The target is an antibiotic biosynthesis monooxygenase from Glycomyces: MRSHRPHHNARAAPVQSSIGSGYGGAMIVVHAYVYAQTEHREAYRAGLQAMREATLAGDAGCLEYSVWADSDDPDKFVFVERWTDLASLKAHIDAPHHVGASAALEALRARPADIHVFEAEPIDL

The starting binder is a nanobody: QVQLVETGGGLVQPGGSLRLSCTASGFNFRSGIMTWYRQAPGKQRELVAVIVLADGTTNYTDSVRGRFTISRDNTKNMVYLQMNSLKPEDTAVYYCNVVPNPSWGQGTQVTVSS

Folding the sequences together gives this model.
Amino acid sequence: MRSHRPHHNARAAPVQSSIGSGYGGAMIVVHAYVYAQTEHREAYRAGLQAMREATLAGDAGCLEYSVWADSDDPDKFVFVERWTDLASLKAHIDAPHHVGASAALEALRARPADIHVFEAEPIDL
Amino acid sequence: QVQLVETGGGLVQPGGSLRLSCTASGFNFRSGIMTWYRQAPGKQRELVAVIVLADGTTNYTDSVRGRFTISRDNTKNMVYLQMNSLKPEDTAVYYCNVVPNPSWGQGTQVTVSS
Repeated sequence: MRSHRPHHNARAAPVQSSIGSGYGGAMIVVHAYVYAQTEHREAYRAGLQAMREATLAGDAGCLEYSVWADSDDPDKFVFVERWTDLASLKAHIDAPHHVGASAALEALRARPADIHVFEAEPIDL
Repeated sequence: QVQLVETGGGLVQPGGSLRLSCTASGFNFRSGIMTWYRQAPGKQRELVAVIVLADGTTNYTDSVRGRFTISRDNTKNMVYLQMNSLKPEDTAVYYCNVVPNPSWGQGTQVTVSS
């Protein structure tokens, strides 16, 4: 779906698109690549889904928390996350369910998680 | 929804043994990842042991490896922690949990003292 942001005048328009976000911070995007030990892949996948369910149920500011499997490497997964602001993401990281899950799931990983965090705004194509 | 009941704690002398039990409900026990944690006074809760319920795979924090054994009984929805060669530094409240439940049970006190 295409939408066009108006490009008007050198000074900021009175009604700016970012006003709708309230506090003015950009959305936070997270891609966390995680890798199961092959022999534990199914248990690991189940643990990732449980984390998603807990996050969606209880972590304020979570706009998306999905888990995807790689099409070529069955041991590779990625969390695709969107958060309203950095404070919400930090609260999630420090939440008891996240702290406990991270420690437990580490035992089933083949390698450390590879986590990328971005500040982002949607744009039209 | 998840309910966790820890039992089996007590007072033991250094070198002694205890077996902790965890009764868990409110989740699919056969596909879960169960944990034992402990919390000493004034310290943060720390991971002790983990078991993958589907296949029985286990892991342990270094300070207990070789002394503690986590196990499960899927027919009773129970997880156990056998603690051998106990040391004073093992003194803590022990909690079981399932990944990623944010709620904790009451725990069971283990005290290792001469």

The site is mostly helical and rich in alanine. It spans target residues Ala43 to Ala54 and Pro96 to Leu108, with His40 on an adjoining loop. The binder meets it with CDR2, CDR3 and the framework residues Tyr37 and Leu47. Numbering is sequential along each chain and follows no antibody scheme. Every structure and change in binding here is computed, and none is measured.

Round 1: what does V50S + V99I do to the starting design? The binder's Val50, in CDR2, rests on target Ala104, and its Val99, in CDR3, on target Ala101.

Prediction: binding weakens, and the model cannot place the binder reliably. Serine may give up a useful hydrophobic contact, but the pair cannot be judged separately.

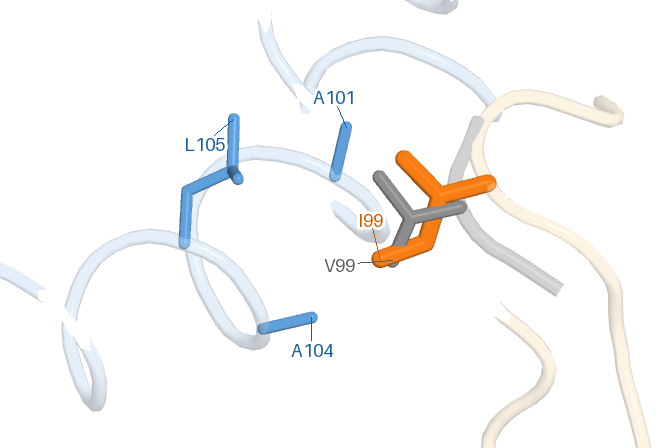
V99I near target Ala101, Ala104 and Leu105, with the old side chain gray, the new one orange and target residues blue. In every panel, a dashed line is a polar contact in that particular model; some don't hold up in repeat predictions, and the text doesn't count them.

Round 2: how does T57Q + P100L fare? The binder's Thr57, in CDR2, touches target His40, while its Pro100, in CDR3, lies against target Ala50 and Ala54.

Prediction: this pair also weakens binding, leaving the pose uncertain. Proline restricts the backbone, so replacing it may loosen CDR3, though glutamine could share the blame.

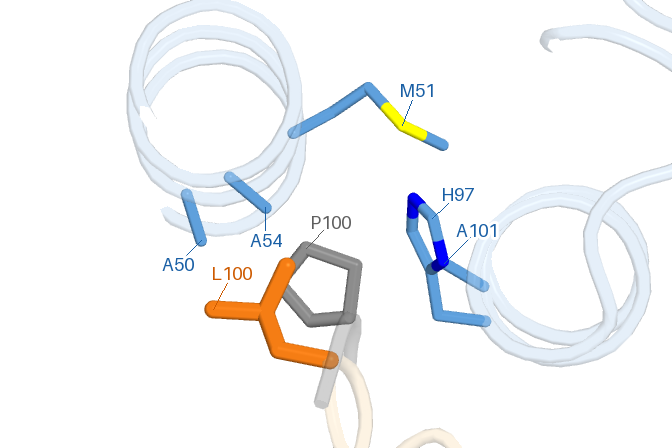
P100L near target Ala50, Ala54 and His97.

Round 3: what about G32A + I33F, both in CDR1? The binder's Gly32 has no steady contact, and its Ile33 only grazes target Ala43, Gly47, Ala104 and Leu108.

Prediction: binding strengthens, and this becomes the best design so far. Phe33 settles against target Gly47, Ala104 and Leu105, its ring probably filling the room left by small helix residues. Ala32 has no steady contact either, but may contribute by stiffening the loop.

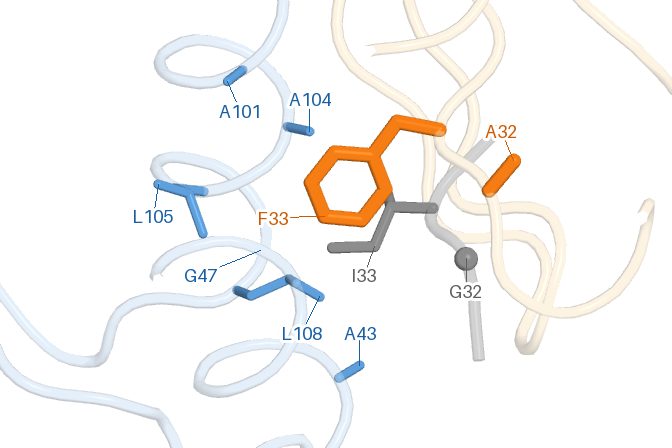
G32A + I33F near target Gly47, Ala104 and Leu105.

Round 4: what follows from F33M + P100M? The binder's Phe33 holds the contacts just described, and its Pro100 now rests on target Ala54.

Prediction: binding is weaker than in the best design so far, and no dependable pose emerges. Methionine is hydrophobic but flexible, so it may be a poor substitute for either ring.

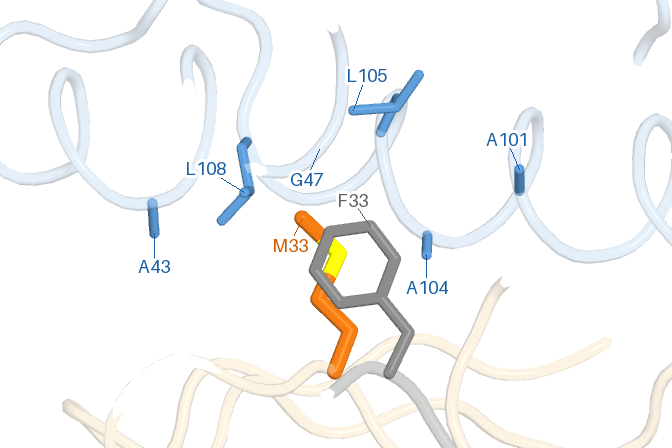
F33M near target Gly47, Ala104 and Leu105.

Round 5: how does CDR2 take V52I + N59D? The binder's Val52 touches target Leu108. Its Asn59 hydrogen-bonds to the backbone of target Ala103 and leans on Ala107.

Prediction: the mutations weaken binding, with the binder's placement unresolved. Unlike asparagine, charged aspartate cannot donate a hydrogen bond to a backbone carbonyl. That may be the cost, or isoleucine may crowd the site.

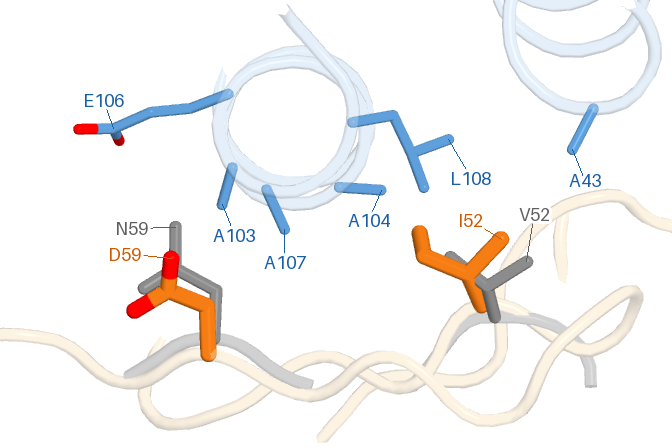
V52I + N59D, laid onto the earlier pose, near target Ala103, Ala107 and Leu108.

Round 6: what does D55E do alone? The binder's Asp55, in CDR2, hydrogen-bonds to target His40.

Prediction: binding weakens, so aspartate stays. Glu55 keeps the hydrogen bond, and the contacts therefore do not explain the result. Holding a longer, more flexible side chain in place may simply cost more.

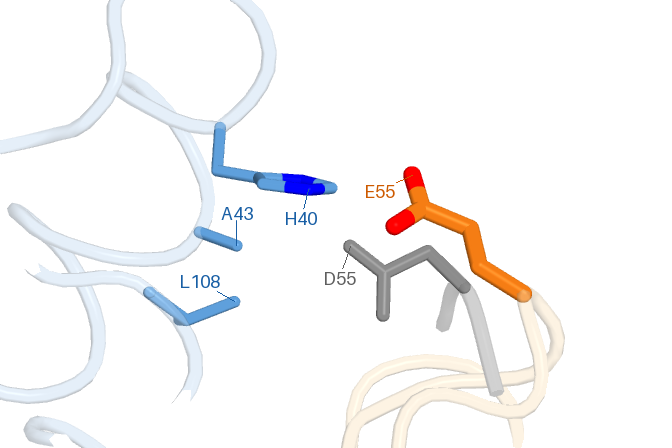
D55E near target His40, Ala43 and Leu108.

Round 7: what happens with the aromatic pair D55F + T57W? The binder's Asp55 bonds to target His40, and its Thr57 now lies on target Ala107 and Leu108.

Prediction: binding weakens sharply, and the model finds no convincing pose. Phenylalanine cannot keep the hydrogen bond, and two large rings may overfill this edge of the site.

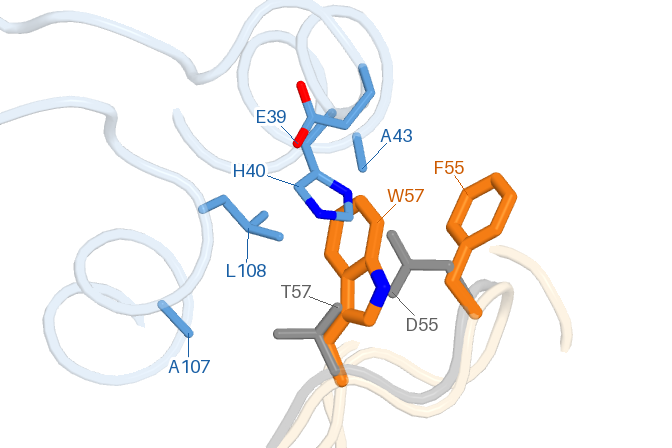
D55F + T57W, laid onto the earlier pose, near target His40, Ala107 and Leu108.

Round 8: where does F33H + T35A lead? In the binder's CDR1, Phe33 covers target Gly47, Ala104 and Leu105, and Thr35 touches target Gly100.

Prediction: it leads to weaker binding. His33 retains only target Ala104, Ala35 has no steady contact, and binder Thr57 loses target Leu108. The binder's Leu47, Val52 and Pro100 gain target Gly100, Ala104 and His97, respectively. Those gains apparently cannot offset a more polar ring and a shorter neighbor.

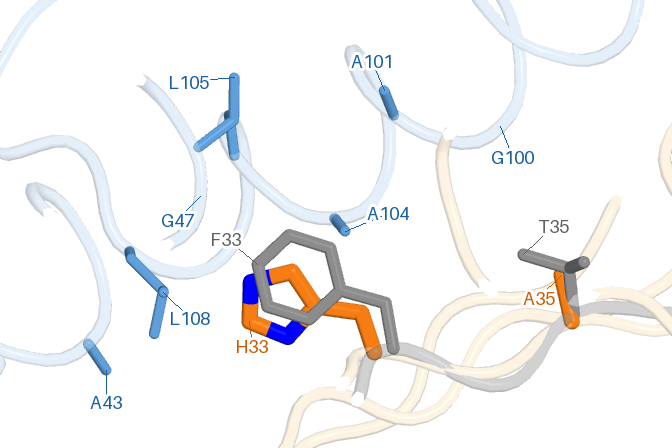
F33H + T35A near target Gly47, Gly100, Ala104 and Leu105.

Round 9: what comes of V50T + P100V? The binder's Val50 sits on target Ala103 and Ala104, and its Pro100 on target Ala54.

Prediction: binding is much weaker, with no trustworthy pose. Threonine has nearly valine's shape but brings a hydroxyl to a nonpolar patch. That, the loss of proline's constraint, or both could be responsible.

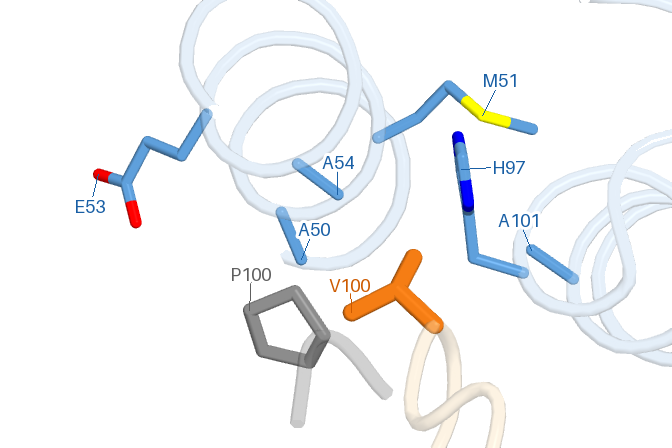
P100V near target Ala50, Ala54 and His97.

Round 10: and F33I + T58H? This swaps the binder's ring on target Gly47, Ala104 and Leu105 for the original isoleucine, and changes its Thr58, in CDR2, which just brushes target Ala107.

Prediction: the pair greatly weakens binding and leaves the pose in doubt. Isoleucine reached this patch poorly before, which suggests the ring matters, although histidine may do harm of its own.

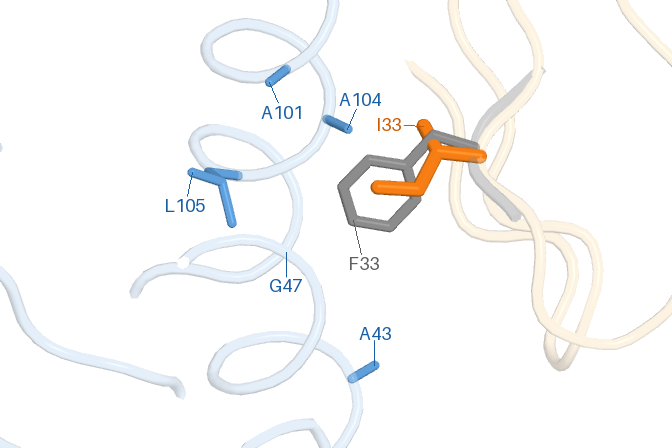
F33I, laid onto the earlier pose, near target Gly47, Ala104 and Leu105.

Round 11: what is the effect of V50F alone? The binder's Val50 lies against target Ala103 and Ala104.

Prediction: it weakens binding. Phe50 keeps target Ala104 but trades Ala103 for Ala107, and binder Thr57 comes off target Leu108. Together with the serine and threonine rounds, this suggests a position suited to something both compact and nonpolar.

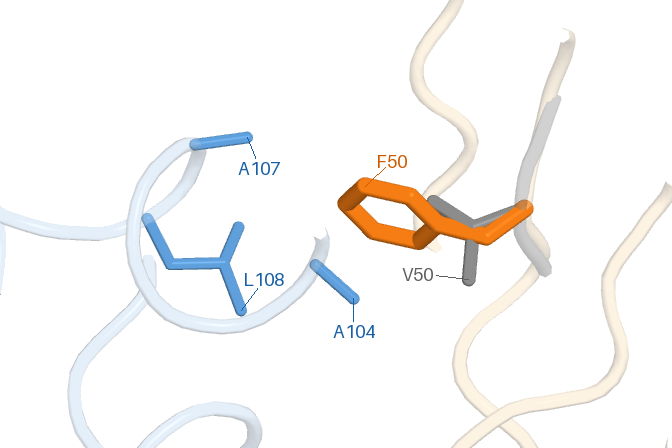
V50F, with the old binder laid onto the new pose, near target Ala104, Ala107 and Leu108.

Round 12: how does F33L + T35H compare? The binder's Phe33 contacts target Gly47, Ala104 and Leu105, and its Thr35 meets target Gly100.

Prediction: binding weakens substantially, and the complex is too uncertain to read contacts from. Leucine lacks the broad, flat face of the ring, while histidine may be too bulky so close to the helix.

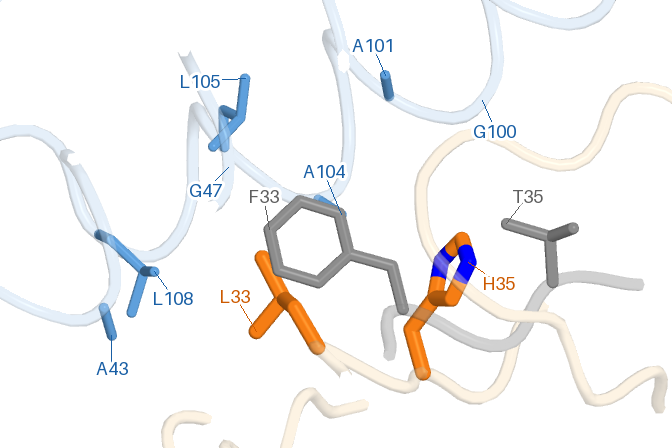
F33L + T35H near target Gly47, Gly100, Ala104 and Leu105.

Round 13: what should we expect of F33V + V52D? The binder's Phe33 spans target Gly47, Ala104 and Leu105, with its Val52 against target Leu108.

Prediction: far weaker binding, without a settled pose. Valine probably leaves a gap at position 33, and aspartate would press a charge against leucine. Either could be costly.

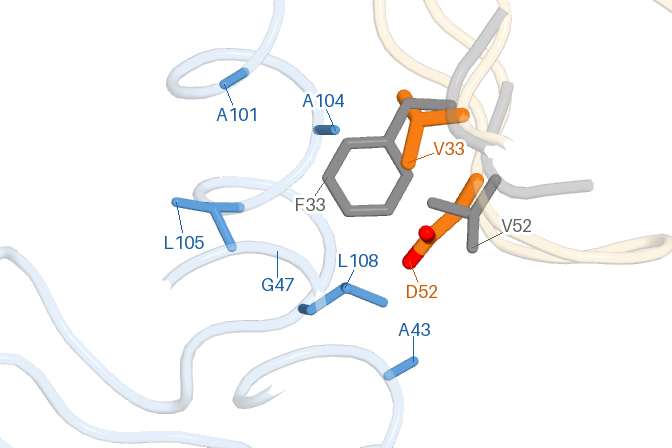
F33V + V52D, laid onto the earlier pose, near target Gly47, Leu105 and Leu108.

Round 14: what does N59G + V99K bring? The binder's Asn59 bonds to the backbone of target Ala103 and touches Ala107, while its Val99 rests on target Ala101.

Prediction: it weakens binding considerably, and no clear pose is found. Glycine removes the bonding side chain, and lysine may bury a charge with no partner.

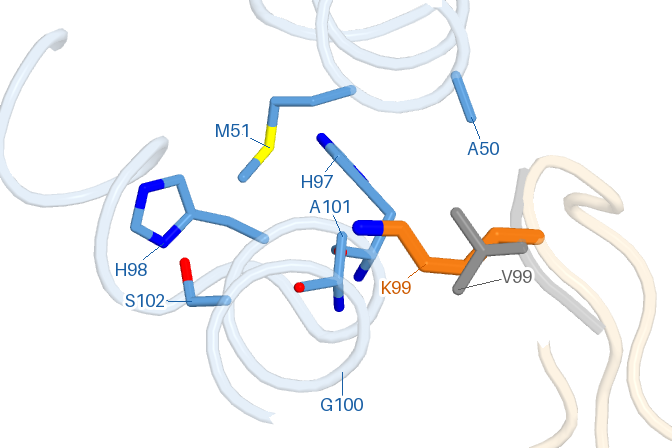
V99K, laid onto the earlier pose, near target His97, Gly100 and Ala101.

Round 15: what of two valines, F33V + P100V? They replace the binder's Phe33, on target Gly47, Ala104 and Leu105, and its Pro100, on target Ala54.

Prediction: binding again weakens by a wide margin, with no reliable placement. Every replacement of Phe33 or Pro100 has lost ground, hinting that their shapes matter, though each came with a second mutation.

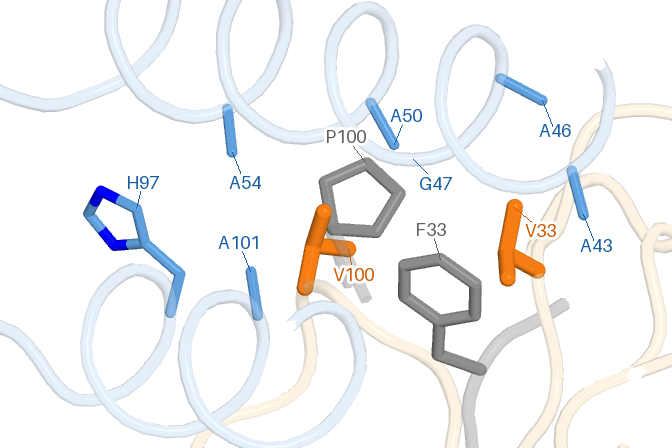
F33V + P100V near target Gly47, Ala50 and Ala54.

Round 16: what does N28I do alone? The binder's Asn28, in CDR1, has no steady contact with the target.

Prediction: it strengthens binding greatly, giving a new best design so far. Ile28 makes no steady contact either. Elsewhere, binder Ala54 gains target Ala43, while binder Val99 slips from target Ala101. These small shifts hardly explain so large a gain, which may arise indirectly from the shape of CDR1.

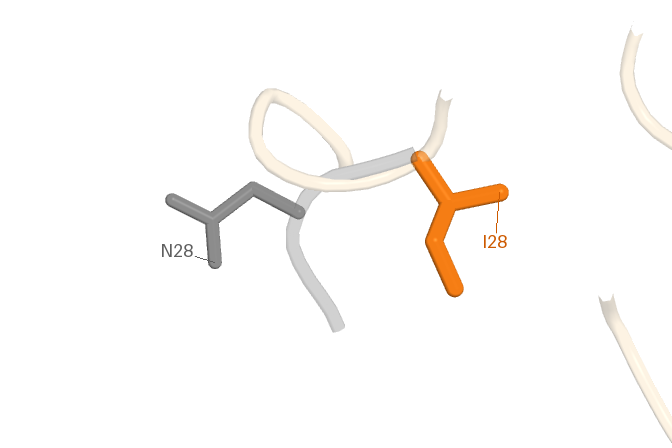
N28I, with the old binder laid onto the new pose and no target residue close enough to draw.

Round 17: with Ile28 in place, how does T57V + V99I fare? The binder's Thr57 touches target Leu108, and its Val99 only skims target Ala50 and Ala101.

Prediction: binding strengthens, and both mutations join the best design so far. Val57 keeps target Leu108, while Ile99 reaches target His97, Gly100 and Ala101. Binder Leu47 also gains target Gly100, and binder Asp55 now packs against target His40. Valine probably suits leucine better than threonine does, and isoleucine may fill a gap. V99I lost in round 1, so its partner or the background seems to matter.

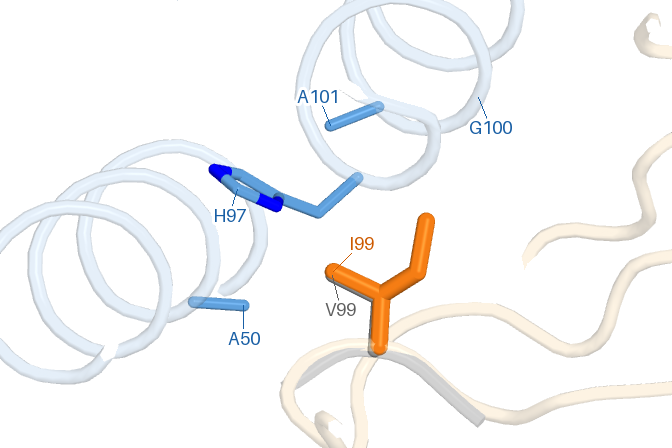
V99I near target His97, Gly100 and Ala101.

Round 18: what results from A32L + V57Y? The binder's Ala32 lightly brushes target Ala46, Gly47 and Ala50, and its Val57 rests on target Leu108.

Prediction: binding weakens markedly, and the pose shifts. Leu32 meets target Ala46, while Tyr57 hydrogen-bonds to target Gln37 and touches His40 and Leu108. Binder Phe33 trades target Ala101 for Leu108, and binder Tyr37 moves its packing and backbone hydrogen bond from target Pro96 to Gly100. The larger side chains may buy their new contacts by pushing the binder out of a better fit.

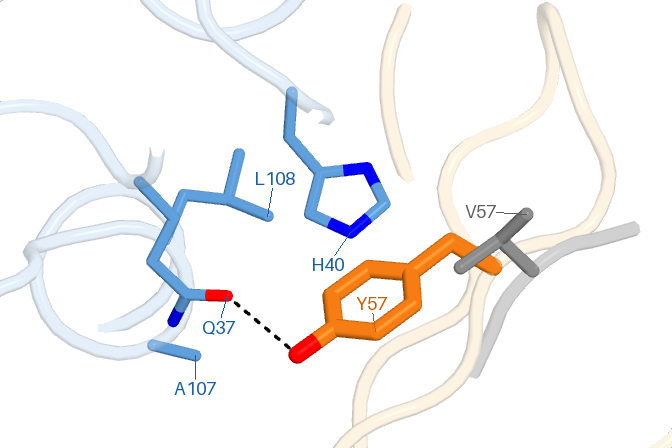
V57Y, with the old binder laid onto the new pose, near target Gln37, His40 and Leu108.

The best design overall is that of round 17, carrying N28I + G32A + I33F + T57V + V99I. It has a confidently modelled interface and is predicted to bind far more strongly than the start: QVQLVETGGGLVQPGGSLRLSCTASGFIFRSAFMTWYRQAPGKQRELVAVIVLADGVTNYTDSVRGRFTISRDNTKNMVYLQMNSLKPEDTAVYYCNVIPNPSWGQGTQVTVSS

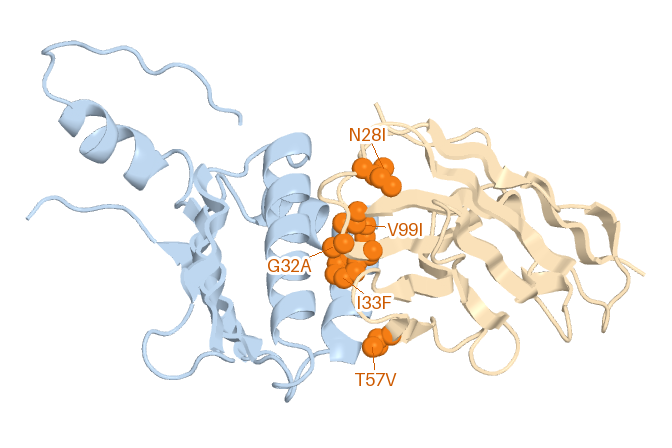
The final complex, with the target pale blue, the binder pale orange and side chains that differ from the start as orange spheres.

What, then, does this target want? The predictions favor closely fitted nonpolar side chains on its helices. Binder Phe33 lays a ring across target Gly47, Ala101, Ala104 and Leu105. Compact valines suit binder position 50, on target Ala103 and Ala104, and positions 52 and 57, on target Leu108. In CDR3, Ile99 covers target His97, Gly100 and Ala101, and rigid Pro100 meets target Ala50, Glu53 and Ala54. Binder Ile28 is favored too, for reasons the contacts leave open.

Polar groups complete the modelled interface. Binder Asp55 bonds to target His40, binder Asn59 and Tyr37 bond to the backbone of target Ala103 and Pro96, and binder Arg30 forms a salt bridge with target Glu53.

The predictions argue against lengthening binder Asp55 or enlarging Val50. Less firmly, since those mutations came in pairs, they disfavor replacing binder Phe33, Thr35, Asn59 or Pro100, putting bulky side chains at 32 or 57, and bringing polar or charged groups to 50, 52 or 99.